# Fitting a helical minibinder to an SRPBCC protein

How can a small protein suit a surface that is both charged and oily? This site, on an SRPBCC family protein from Gemmatimonadota, mixes arginines with aromatic and aliphatic side chains across strands, loops and a helical region. Covering polar groups costs them their water, while covering nonpolar ones pays only if the shapes fit.

Target sequence: MHIYQLRATQTLPIDIHTAWGFFSDPRNLQHITPSDMDFVITSPVPSQIHTGLFISYRLRVPPGVPLRWWTEIKHVEAPSRFVDEQRAGPYRLWYHEHRFTEVDDGVEVEDIVHYALPLGWFGRLAHWLFVRRQLQQIFHFRRQVLDERFPVDHTLETKATA

Starting binder, 68 residues: DEYLIKEYNEVKDEFIELKEMYYNFYQQNKDDELAKEVIEYLKFYIKQYADYLIKLEKEIEKEEEEQQ

Predicted complex (target, then binder):
Amino acid sequence: MHIYQLRATQTLPIDIHTAWGFFSDPRNLQHITPSDMDFVITSPVPSQIHTGLFISYRLRVPPGVPLRWWTEIKHVEAPSRFVDEQRAGPYRLWYHEHRFTEVDDGVEVEDIVHYALPLGWFGRLAHWLFVRRQLQQIFHFRRQVLDERFPVDHTLETKATA
Amino acid sequence: DEYLIKEYNEVKDEFIELKEMYYNFYQQNKDDELAKEVIEYLKFYIKQYADYLIKLEKEIEKEEEEQQ
């Protein structure tokens, strides 16, 4: 089994408790998932995540294939870290660590994903590159939405010139 | 209880839909070597649905036994 890694880092001009409140709320995943995927959470969602929480969601990928994703939340260390791990879904393995670190300009949000493709994909390198490209596109969309939702405070920039 | 039954019914409907997509894709593409990986992926994912339905059936049965 080949295990691949994807890592994405983004600094947002917000405090760490604001970041934690947004990213630890599973209902906000809809806002950072491309709208053409029809993402819906199908399980009960509590007001706060906790270690051992199960979340079920469904989505559709072209050409309309239904996907279900059953996730367990692990290693909740508020406000700095949590993990979501696929217990059943489209990957053979999916382990997604979320890290939040205070920095001078706000909070550094880091996504570290370890994933493996289903058995039989091993001899199709072009297919592996396709999956990696799709994941990069999803995280690119996520970055754009987060930059729009948490824009830089232009008031701070004008204070420096005044 | 009500969540488990709703989840089971929704997953079952998706499972039927996915199997239908598989049969249609297979019939149209069974001689296409490039389609082989898509066929293998659909089989893998259909198995994930089947295994989850079995798990849900056991959980529903367990709750019914505990309520008696």

All structures and outcomes here are computed, with binding judged from modelled interfaces and never measured. The starting binder has no reliable placement on the target. Every mutation is in the binder, and each design is built on and compared with the working design, the best so far.

## The two binder helices

Q: What comes of mutating glutamate 37 to valine and glutamine 48 to valine?

A: The pair is predicted to be helpful, and a definite pose emerges. Both sites lie in helix 2: Val37 rests against the target's helical Phe122, Leu125 and Ala126, and Val48 against its loop residue Gly89. Small nonpolar side chains probably suit these spots better than polar ones, though the credit cannot be divided. This becomes the working design.

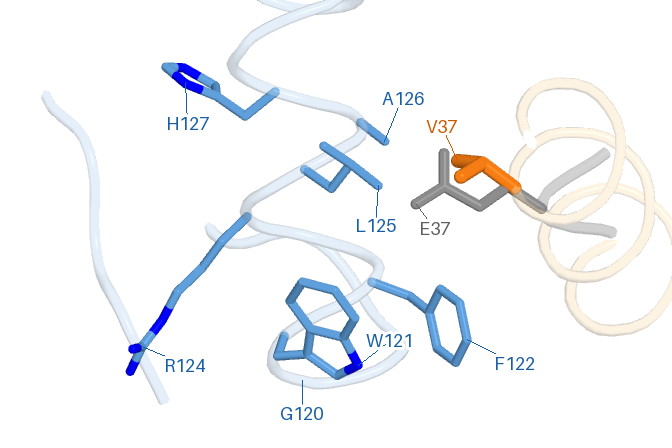
Glutamate 37 to valine near target Phe122, Leu125 and Ala126, with the old side chain gray, the new one orange and target residues blue. Here and below, any dashes link polar atoms that lie close in one sampled model; the text counts only contacts that most of the models share.

Q: How does the binder fare with tyrosine 3 to threonine and glutamate 14 to valine, both in helix 1?

A: It underperforms badly in silico, with no dependable pose. Tyr3 had covered target Ser43 and Pro44, while Glu14 lay against target Arg58 and Pro66 and formed a salt bridge with Arg68. Losing either the ring or the charge could be responsible.

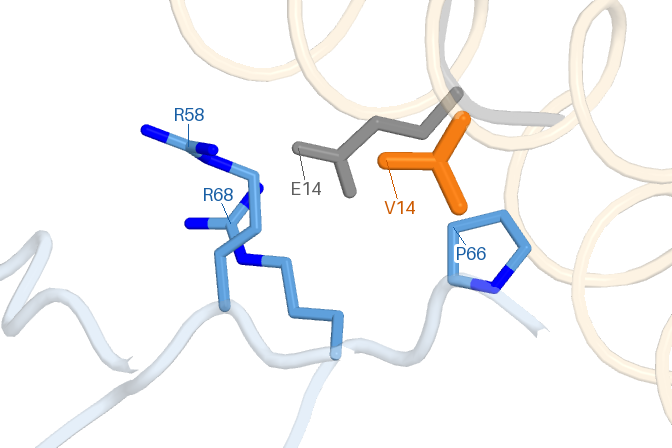
Glutamate 14 to valine, with target Arg58, Pro66 and Arg68.

Q: What is the effect of tyrosine 45 to asparagine, in helix 2?

A: Predicted affinity is higher. Tyr45 touched target Leu67, Gly89 and Pro90 and hydrogen-bonded to the Arg68 backbone; Asn45 bonds to the Pro66 backbone instead. Binder Glu7 trades its bond to target Trp70 for links to Thr42 and Arg68, and binder Leu42 reaches target Val65. Although a few other contacts lapse, the smaller residue may let the helices settle more favorably. Asn45 joins the working design.

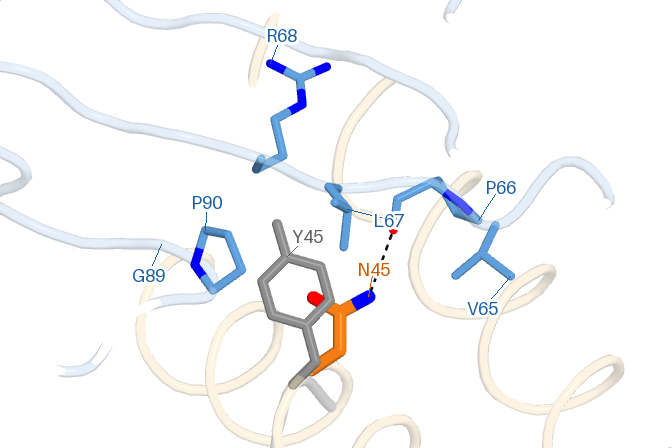
Tyrosine 45 to asparagine, with target Pro66, Leu67, Arg68, Gly89 and Pro90.

## Along the target's arginine-bearing strands

Q: What follows from glutamate 17 to methionine with leucine 34 to glutamate?

A: This design is inferior by the score. In helix 1, Met17 touches target Pro66 but gives up the salt bridge to Arg60. In helix 2, Leu34 only grazed target Leu129, and Glu34 finds no lasting partner. Bridges from binder Glu7 and Glu14 also drop away, so weaker charge pairing is a plausible cause.

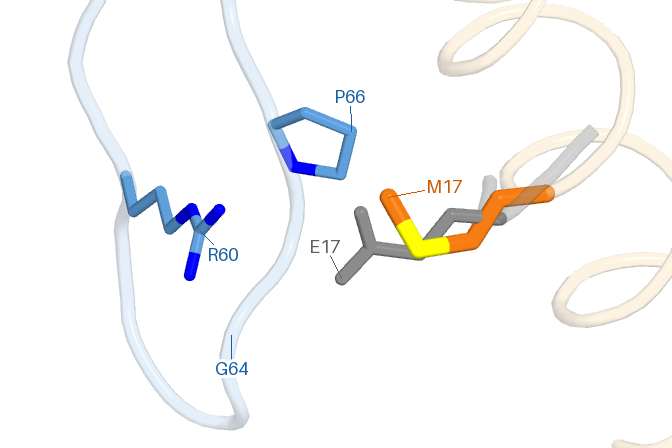
Glutamate 17 to methionine, with target Arg60, Gly64 and Pro66.

Q: How do glutamate 14 to leucine and lysine 55 to isoleucine perform?

A: They are predicted to be very harmful, and the placement becomes uncertain. In the working design, Glu14 bridges both Arg58 and Arg68 of the target, which leucine cannot do. Lys55, in helix 2, lies on target Trp70, and its replacement may contribute too.

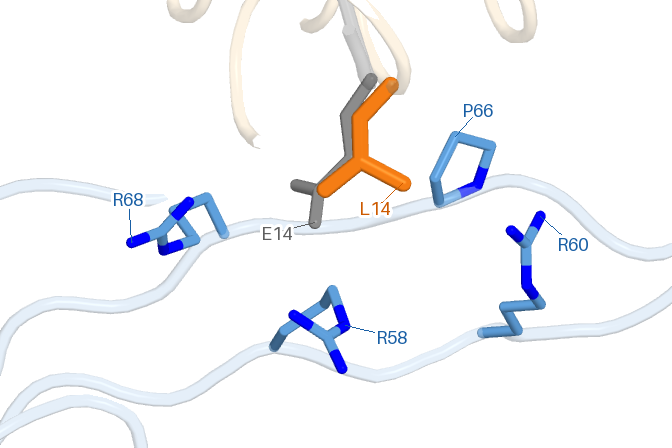
Glutamate 14 to leucine, with target Arg58, Arg60, Pro66 and Arg68.

Q: And glutamate 14 to lysine, together with glutamate 40 to asparagine?

A: Predicted affinity is far lower, and no convincing pose remains. Lysine would bring a positive charge to the two target arginines that Glu14 paired with, making repulsion likely. The simultaneous change to Glu40, which rested on target Phe122 from helix 2, prevents a clean attribution.

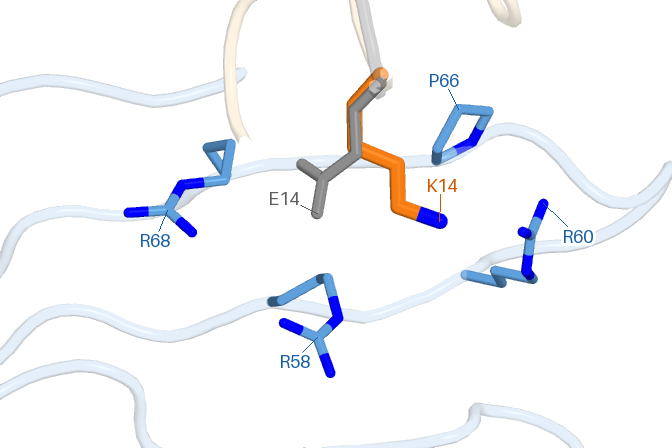
Glutamate 14 to lysine, with target Arg58, Arg60, Pro66 and Arg68.

Q: What happens with glutamate 10 to aspartate and methionine 21 to leucine?

A: These helix 1 mutations are predicted to be harmless, with no real gain. Asp10 only brushes target Arg68, where Glu10 made a salt bridge, and Leu21 keeps target Val65 but lets go of Pro66. The lost contacts appear dispensable, perhaps because other binder residues engage the same partners. The working design is unchanged.

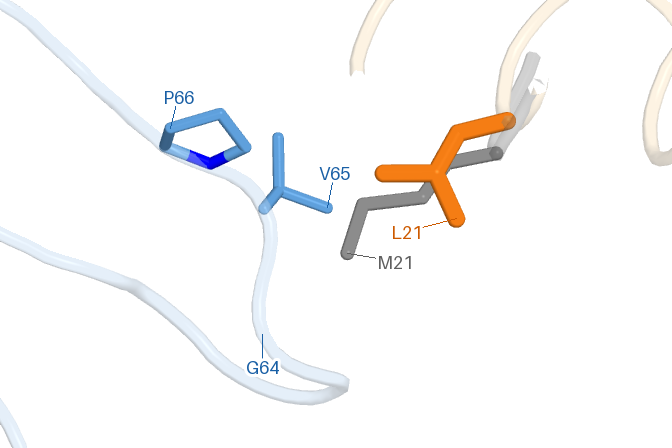
Methionine 21 to leucine, with target Gly64, Val65 and Pro66.

Q: What does glutamate 14 to aspartate do on its own?

A: The design underperforms in silico. Asp14 retains target Pro66 and the bridge to Arg68 but loses Arg58. Binder Glu7 and Glu10 each lose a polar link, and new contacts from helix 2 do not make up the difference. Since the charge is preserved, glutamate's extra carbon seems to matter for spanning both arginines.

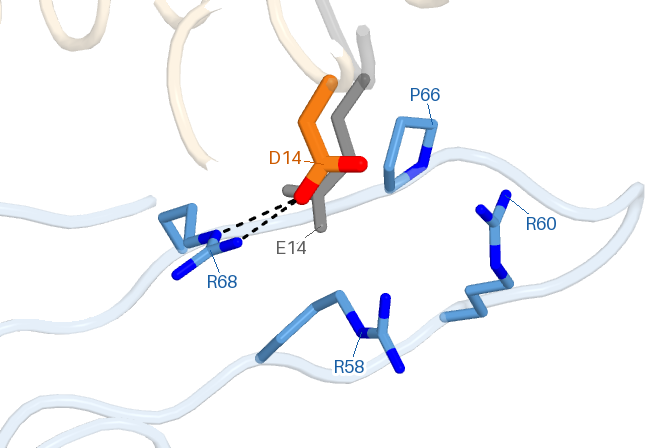
Glutamate 14 to aspartate, with target Arg58, Arg60, Pro66 and Arg68.

Q: What is the result of glutamate 17 to asparagine?

A: It is predicted to be harmful. Short, neutral Asn17 makes no steady contact where Glu17 bridged target Arg60, and binder Tyr41 slips off target Leu119. Together with the methionine design, this suggests that the Arg60 bridge is worth having.

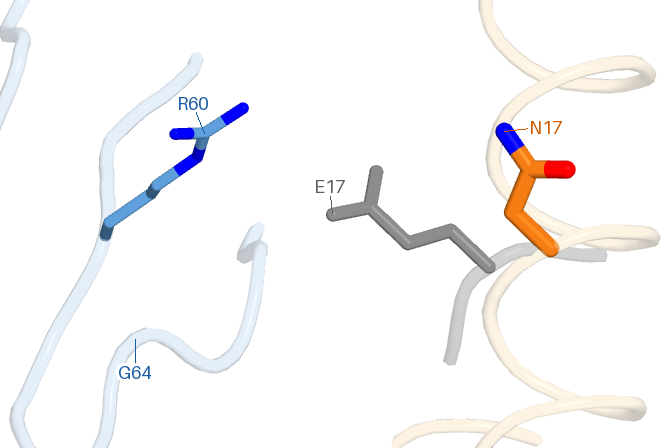
Glutamate 17 to asparagine, with target Arg60 and Gly64.

## The target's helical patch and nearby loops

Q: How does glutamate 40 to aspartate compare?

A: It is inferior by the score. Glu40 lay against target Phe122, whereas Asp40 merely skims Leu119. Binder Val37 also loses target Leu125 and Ala126, and binder Glu14 its bridge to Arg58. The shorter side chain may offer too little nonpolar surface to steady this end of helix 2.

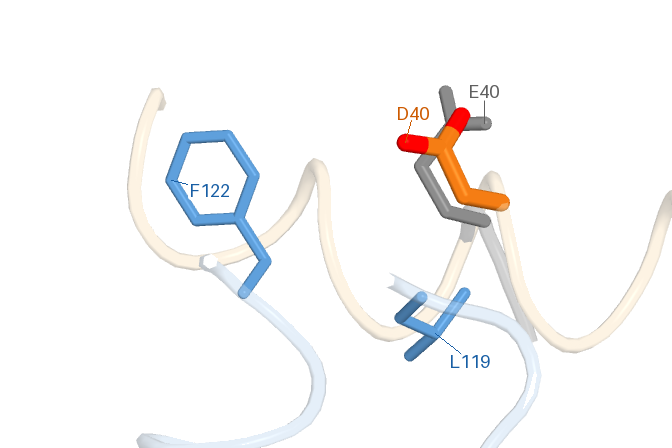
Glutamate 40 to aspartate, with target Leu119 and Phe122.

Q: What about glutamate 7 to leucine with valine 37 to isoleucine?

A: Predicted affinity is much lower, and the binder has no trustworthy placement. From helix 1, Glu7 hydrogen-bonded to target Thr42 and Ser56 and bridged Arg68; leucine can do none of this. That seems the likelier cause, but the bulkier Ile37 might also crowd target Leu125 and Ala126.

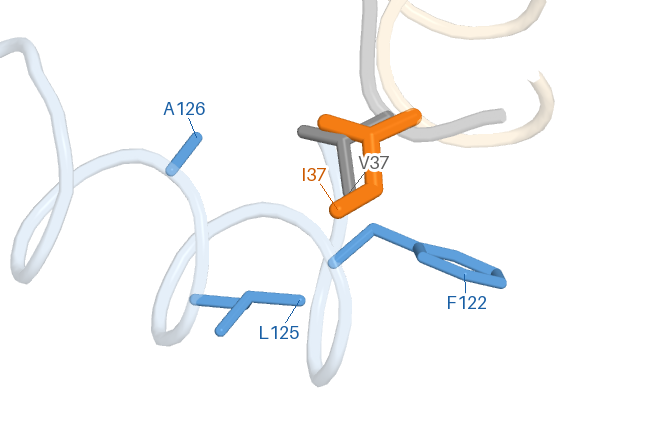
Valine 37 to isoleucine, with target Phe122, Leu125 and Ala126.

Q: Where do tyrosine 41 to phenylalanine and tyrosine 49 to arginine, both in helix 2, leave the binder?

A: It underperforms in silico. Tyr41 sat against target Pro118, Leu119 and Ala126, while Phe41 touches Leu67 instead. Arg49 keeps tyrosine's contacts with target Leu67 and Arg68 and bonds to the Pro66 backbone, but puts a like charge beside Arg68. Binder Glu14 also loses target Arg58. The shifted ring, the repulsion or both could explain the decline.

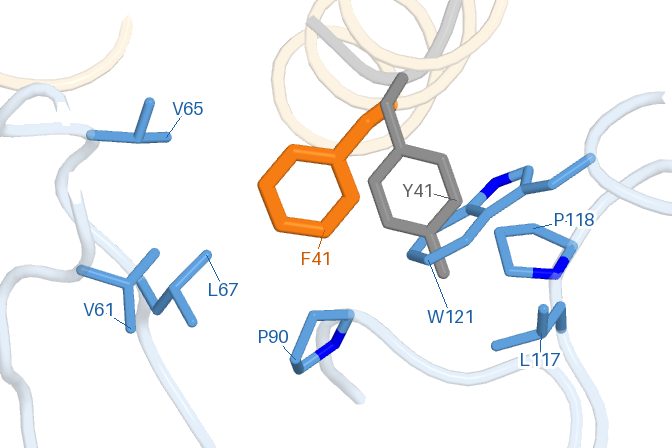
Tyrosine 41 to phenylalanine, with target Leu67, Pro90, Leu117 and Pro118.

## Around the target's Arg68 and Trp70

Q: What does tyrosine 52 to aspartate bring?

A: This helix 2 mutation is predicted to be severely harmful, leaving no reliable pose. Tyr52 lay on target Trp70 and hydrogen-bonded to Ser56. Aspartate probably covers little of the tryptophan and places a charge against its nonpolar face.

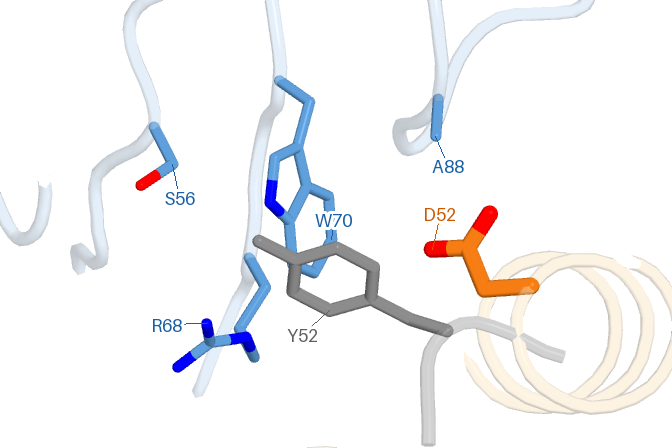
Tyrosine 52 to aspartate, with target Ser56, Arg68, Trp70 and Ala88.

Q: How does glutamate 14 to glutamine fare alongside lysine 55 to leucine?

A: Predicted affinity is lower. Gln14 keeps target Pro66 and hydrogen-bonds to Arg68, but both salt bridges are gone. Leu55 rests on target Trp70 as lysine did, so the missing charge at position 14 is the more likely explanation.

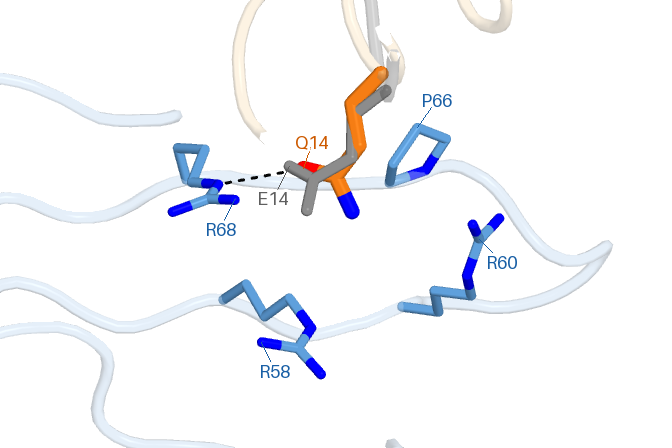
Glutamate 14 to glutamine, with target Arg58, Arg60, Pro66 and Arg68.

Q: What comes of valine 11 to serine and leucine 34 to valine?

A: The design is inferior by the score. In helix 1, Ser11 replaces valine's packing against target Arg68 with a hydrogen bond, while Val34 grazes target Leu129 much as leucine did. Other contacts are gained and lost around the interface, with no clear cause among them. Nonpolar support for the arginine may be worth more than the new bond.

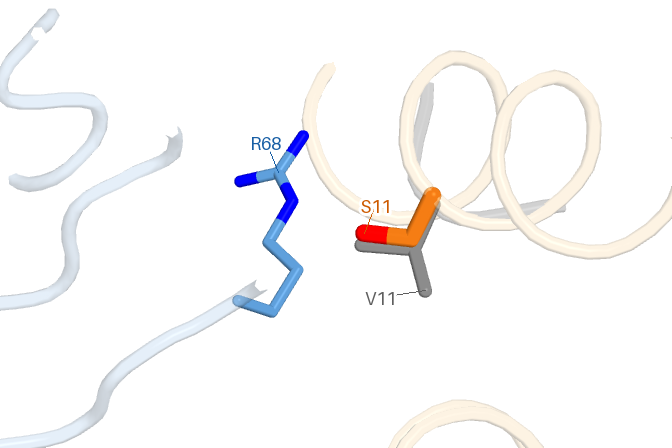
Valine 11 to serine, with target Arg68.

Q: What is the outcome of tyrosine 3 to asparagine with glutamate 7 to serine?

A: It underperforms by a wide margin in silico, and the pose is no longer well defined. Asparagine has no ring to cover target Ser43 and Pro44. Serine lacks the length and charge with which Glu7 linked target Thr42, Ser56 and Arg68. Either loss could unseat the start of helix 1.

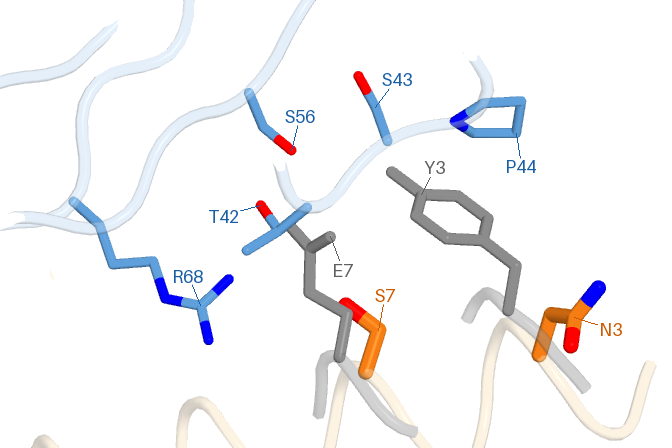
Glutamate 7 to serine and tyrosine 3 to asparagine, with target Thr42, Ser43, Pro44, Ser56 and Arg68.

Q: And tyrosine 3 to tryptophan with tyrosine 52 to methionine?

A: This design is far superior by the score. Trp3 keeps target Ser43 and Pro44, extends to Phe54 and hydrogen-bonds to the Thr42 backbone. Met52 gives up the bond to target Ser56 but fits against Arg68, Trp70 and Ala88. Binder Glu7 and Leu56 now engage target Trp70 too, while binder Tyr49 trades target Pro66 and Leu67 for a bond to the Arg68 backbone. A larger ring and a flexible nonpolar chain plausibly improve the fit, though neither is tested alone. Both enter the working design.

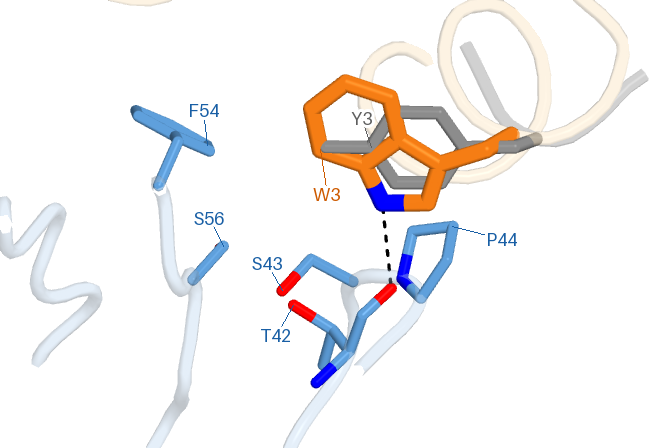
Tyrosine 3 to tryptophan, with target Thr42, Ser43, Pro44 and Phe54.

Q: What happens with glutamate 7 to lysine and glutamate 14 to proline?

A: Predicted affinity is drastically lower, with no credible pose. Both glutamates bridged target Arg68; Glu7 also bonded to Thr42, Ser56 and Trp70, and Glu14 also bridged Arg58. Lysine reverses one charge, while proline removes the other and may distort helix 1.

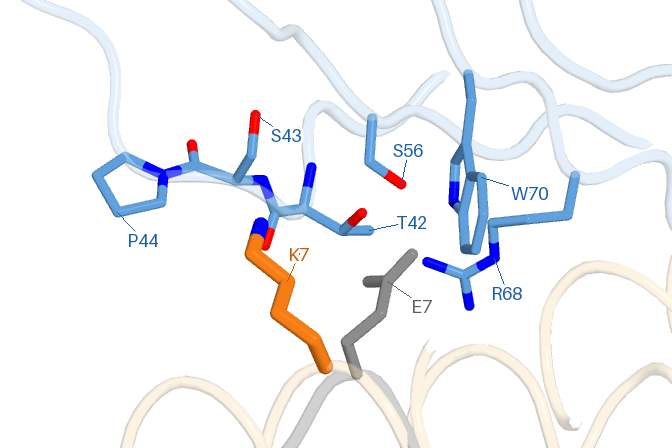
Glutamate 7 to lysine, laid onto the earlier design's pose, with target Thr42, Ser56, Arg68 and Trp70.

Q: What is the effect of leucine 56 to lysine, in helix 2?

A: It is predicted to be harmful. Lys56 still lies on target Trp70, but binder Trp3 loses target Phe54 and its bond to the Thr42 backbone. Leucine may better support this nonpolar cluster, although the contacts do not show how the effect reaches Trp3.

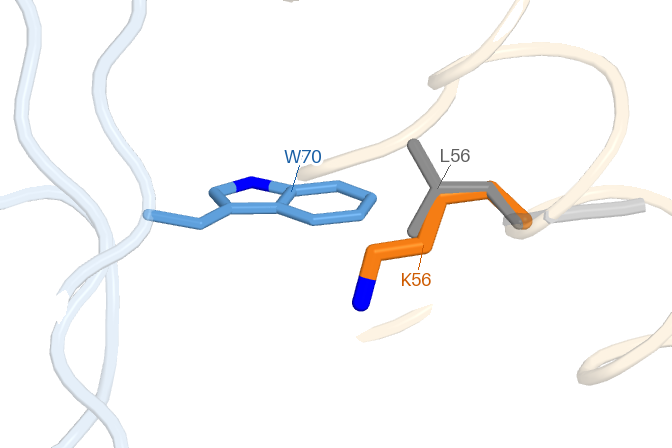
Leucine 56 to lysine, with target Trp70.

## What the target wants

The best design overall carries Trp3, Val37, Asn45, Val48 and Met52. It far outperforms the starting binder in silico, and its interface is modelled with confidence.

Its sequence: DEWLIKEYNEVKDEFIELKEMYYNFYQQNKDDELAKVVIEYLKFNIKVYADMLIKLEKEIEKEEEEQQ

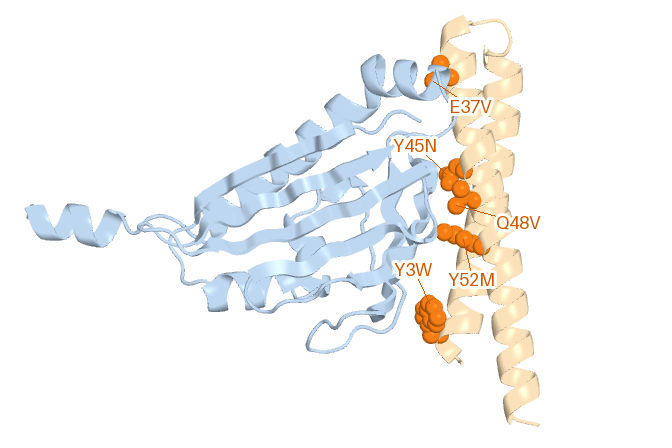
The whole final complex, with the target pale blue, the binder pale orange and side chains that differ from the start as orange spheres.

Along helix 1, the predictions favor glutamates facing the target's arginines: Glu7 for Arg68 and its polar neighbors, Glu14 for Arg58 and Arg68, and Glu17 for Arg60. Position 14 appears to need length as well as charge. They also favor a large aromatic at binder position 3, over target Pro44 and Phe54, and nonpolar Val11 against target Arg68. Binder positions 10 and 21 tolerate the conservative pair of mutations tried.

Along helix 2, the predictions favor small nonpolar residues at 37 and 48, facing the target's helical patch and Gly89, and a compact asparagine at 45 that bonds to the target backbone. Binder Met52 and Leu56 cover target Trp70. Glu40 is preferred to aspartate, and the tyrosines at 41 and 49 are best retained, though they were only changed together.

The modelled outcomes argue against shortening or neutralizing the glutamates at 7, 14 and 17, bringing positive charges near the target's arginines, and putting charged residues at binder positions 52 and 56.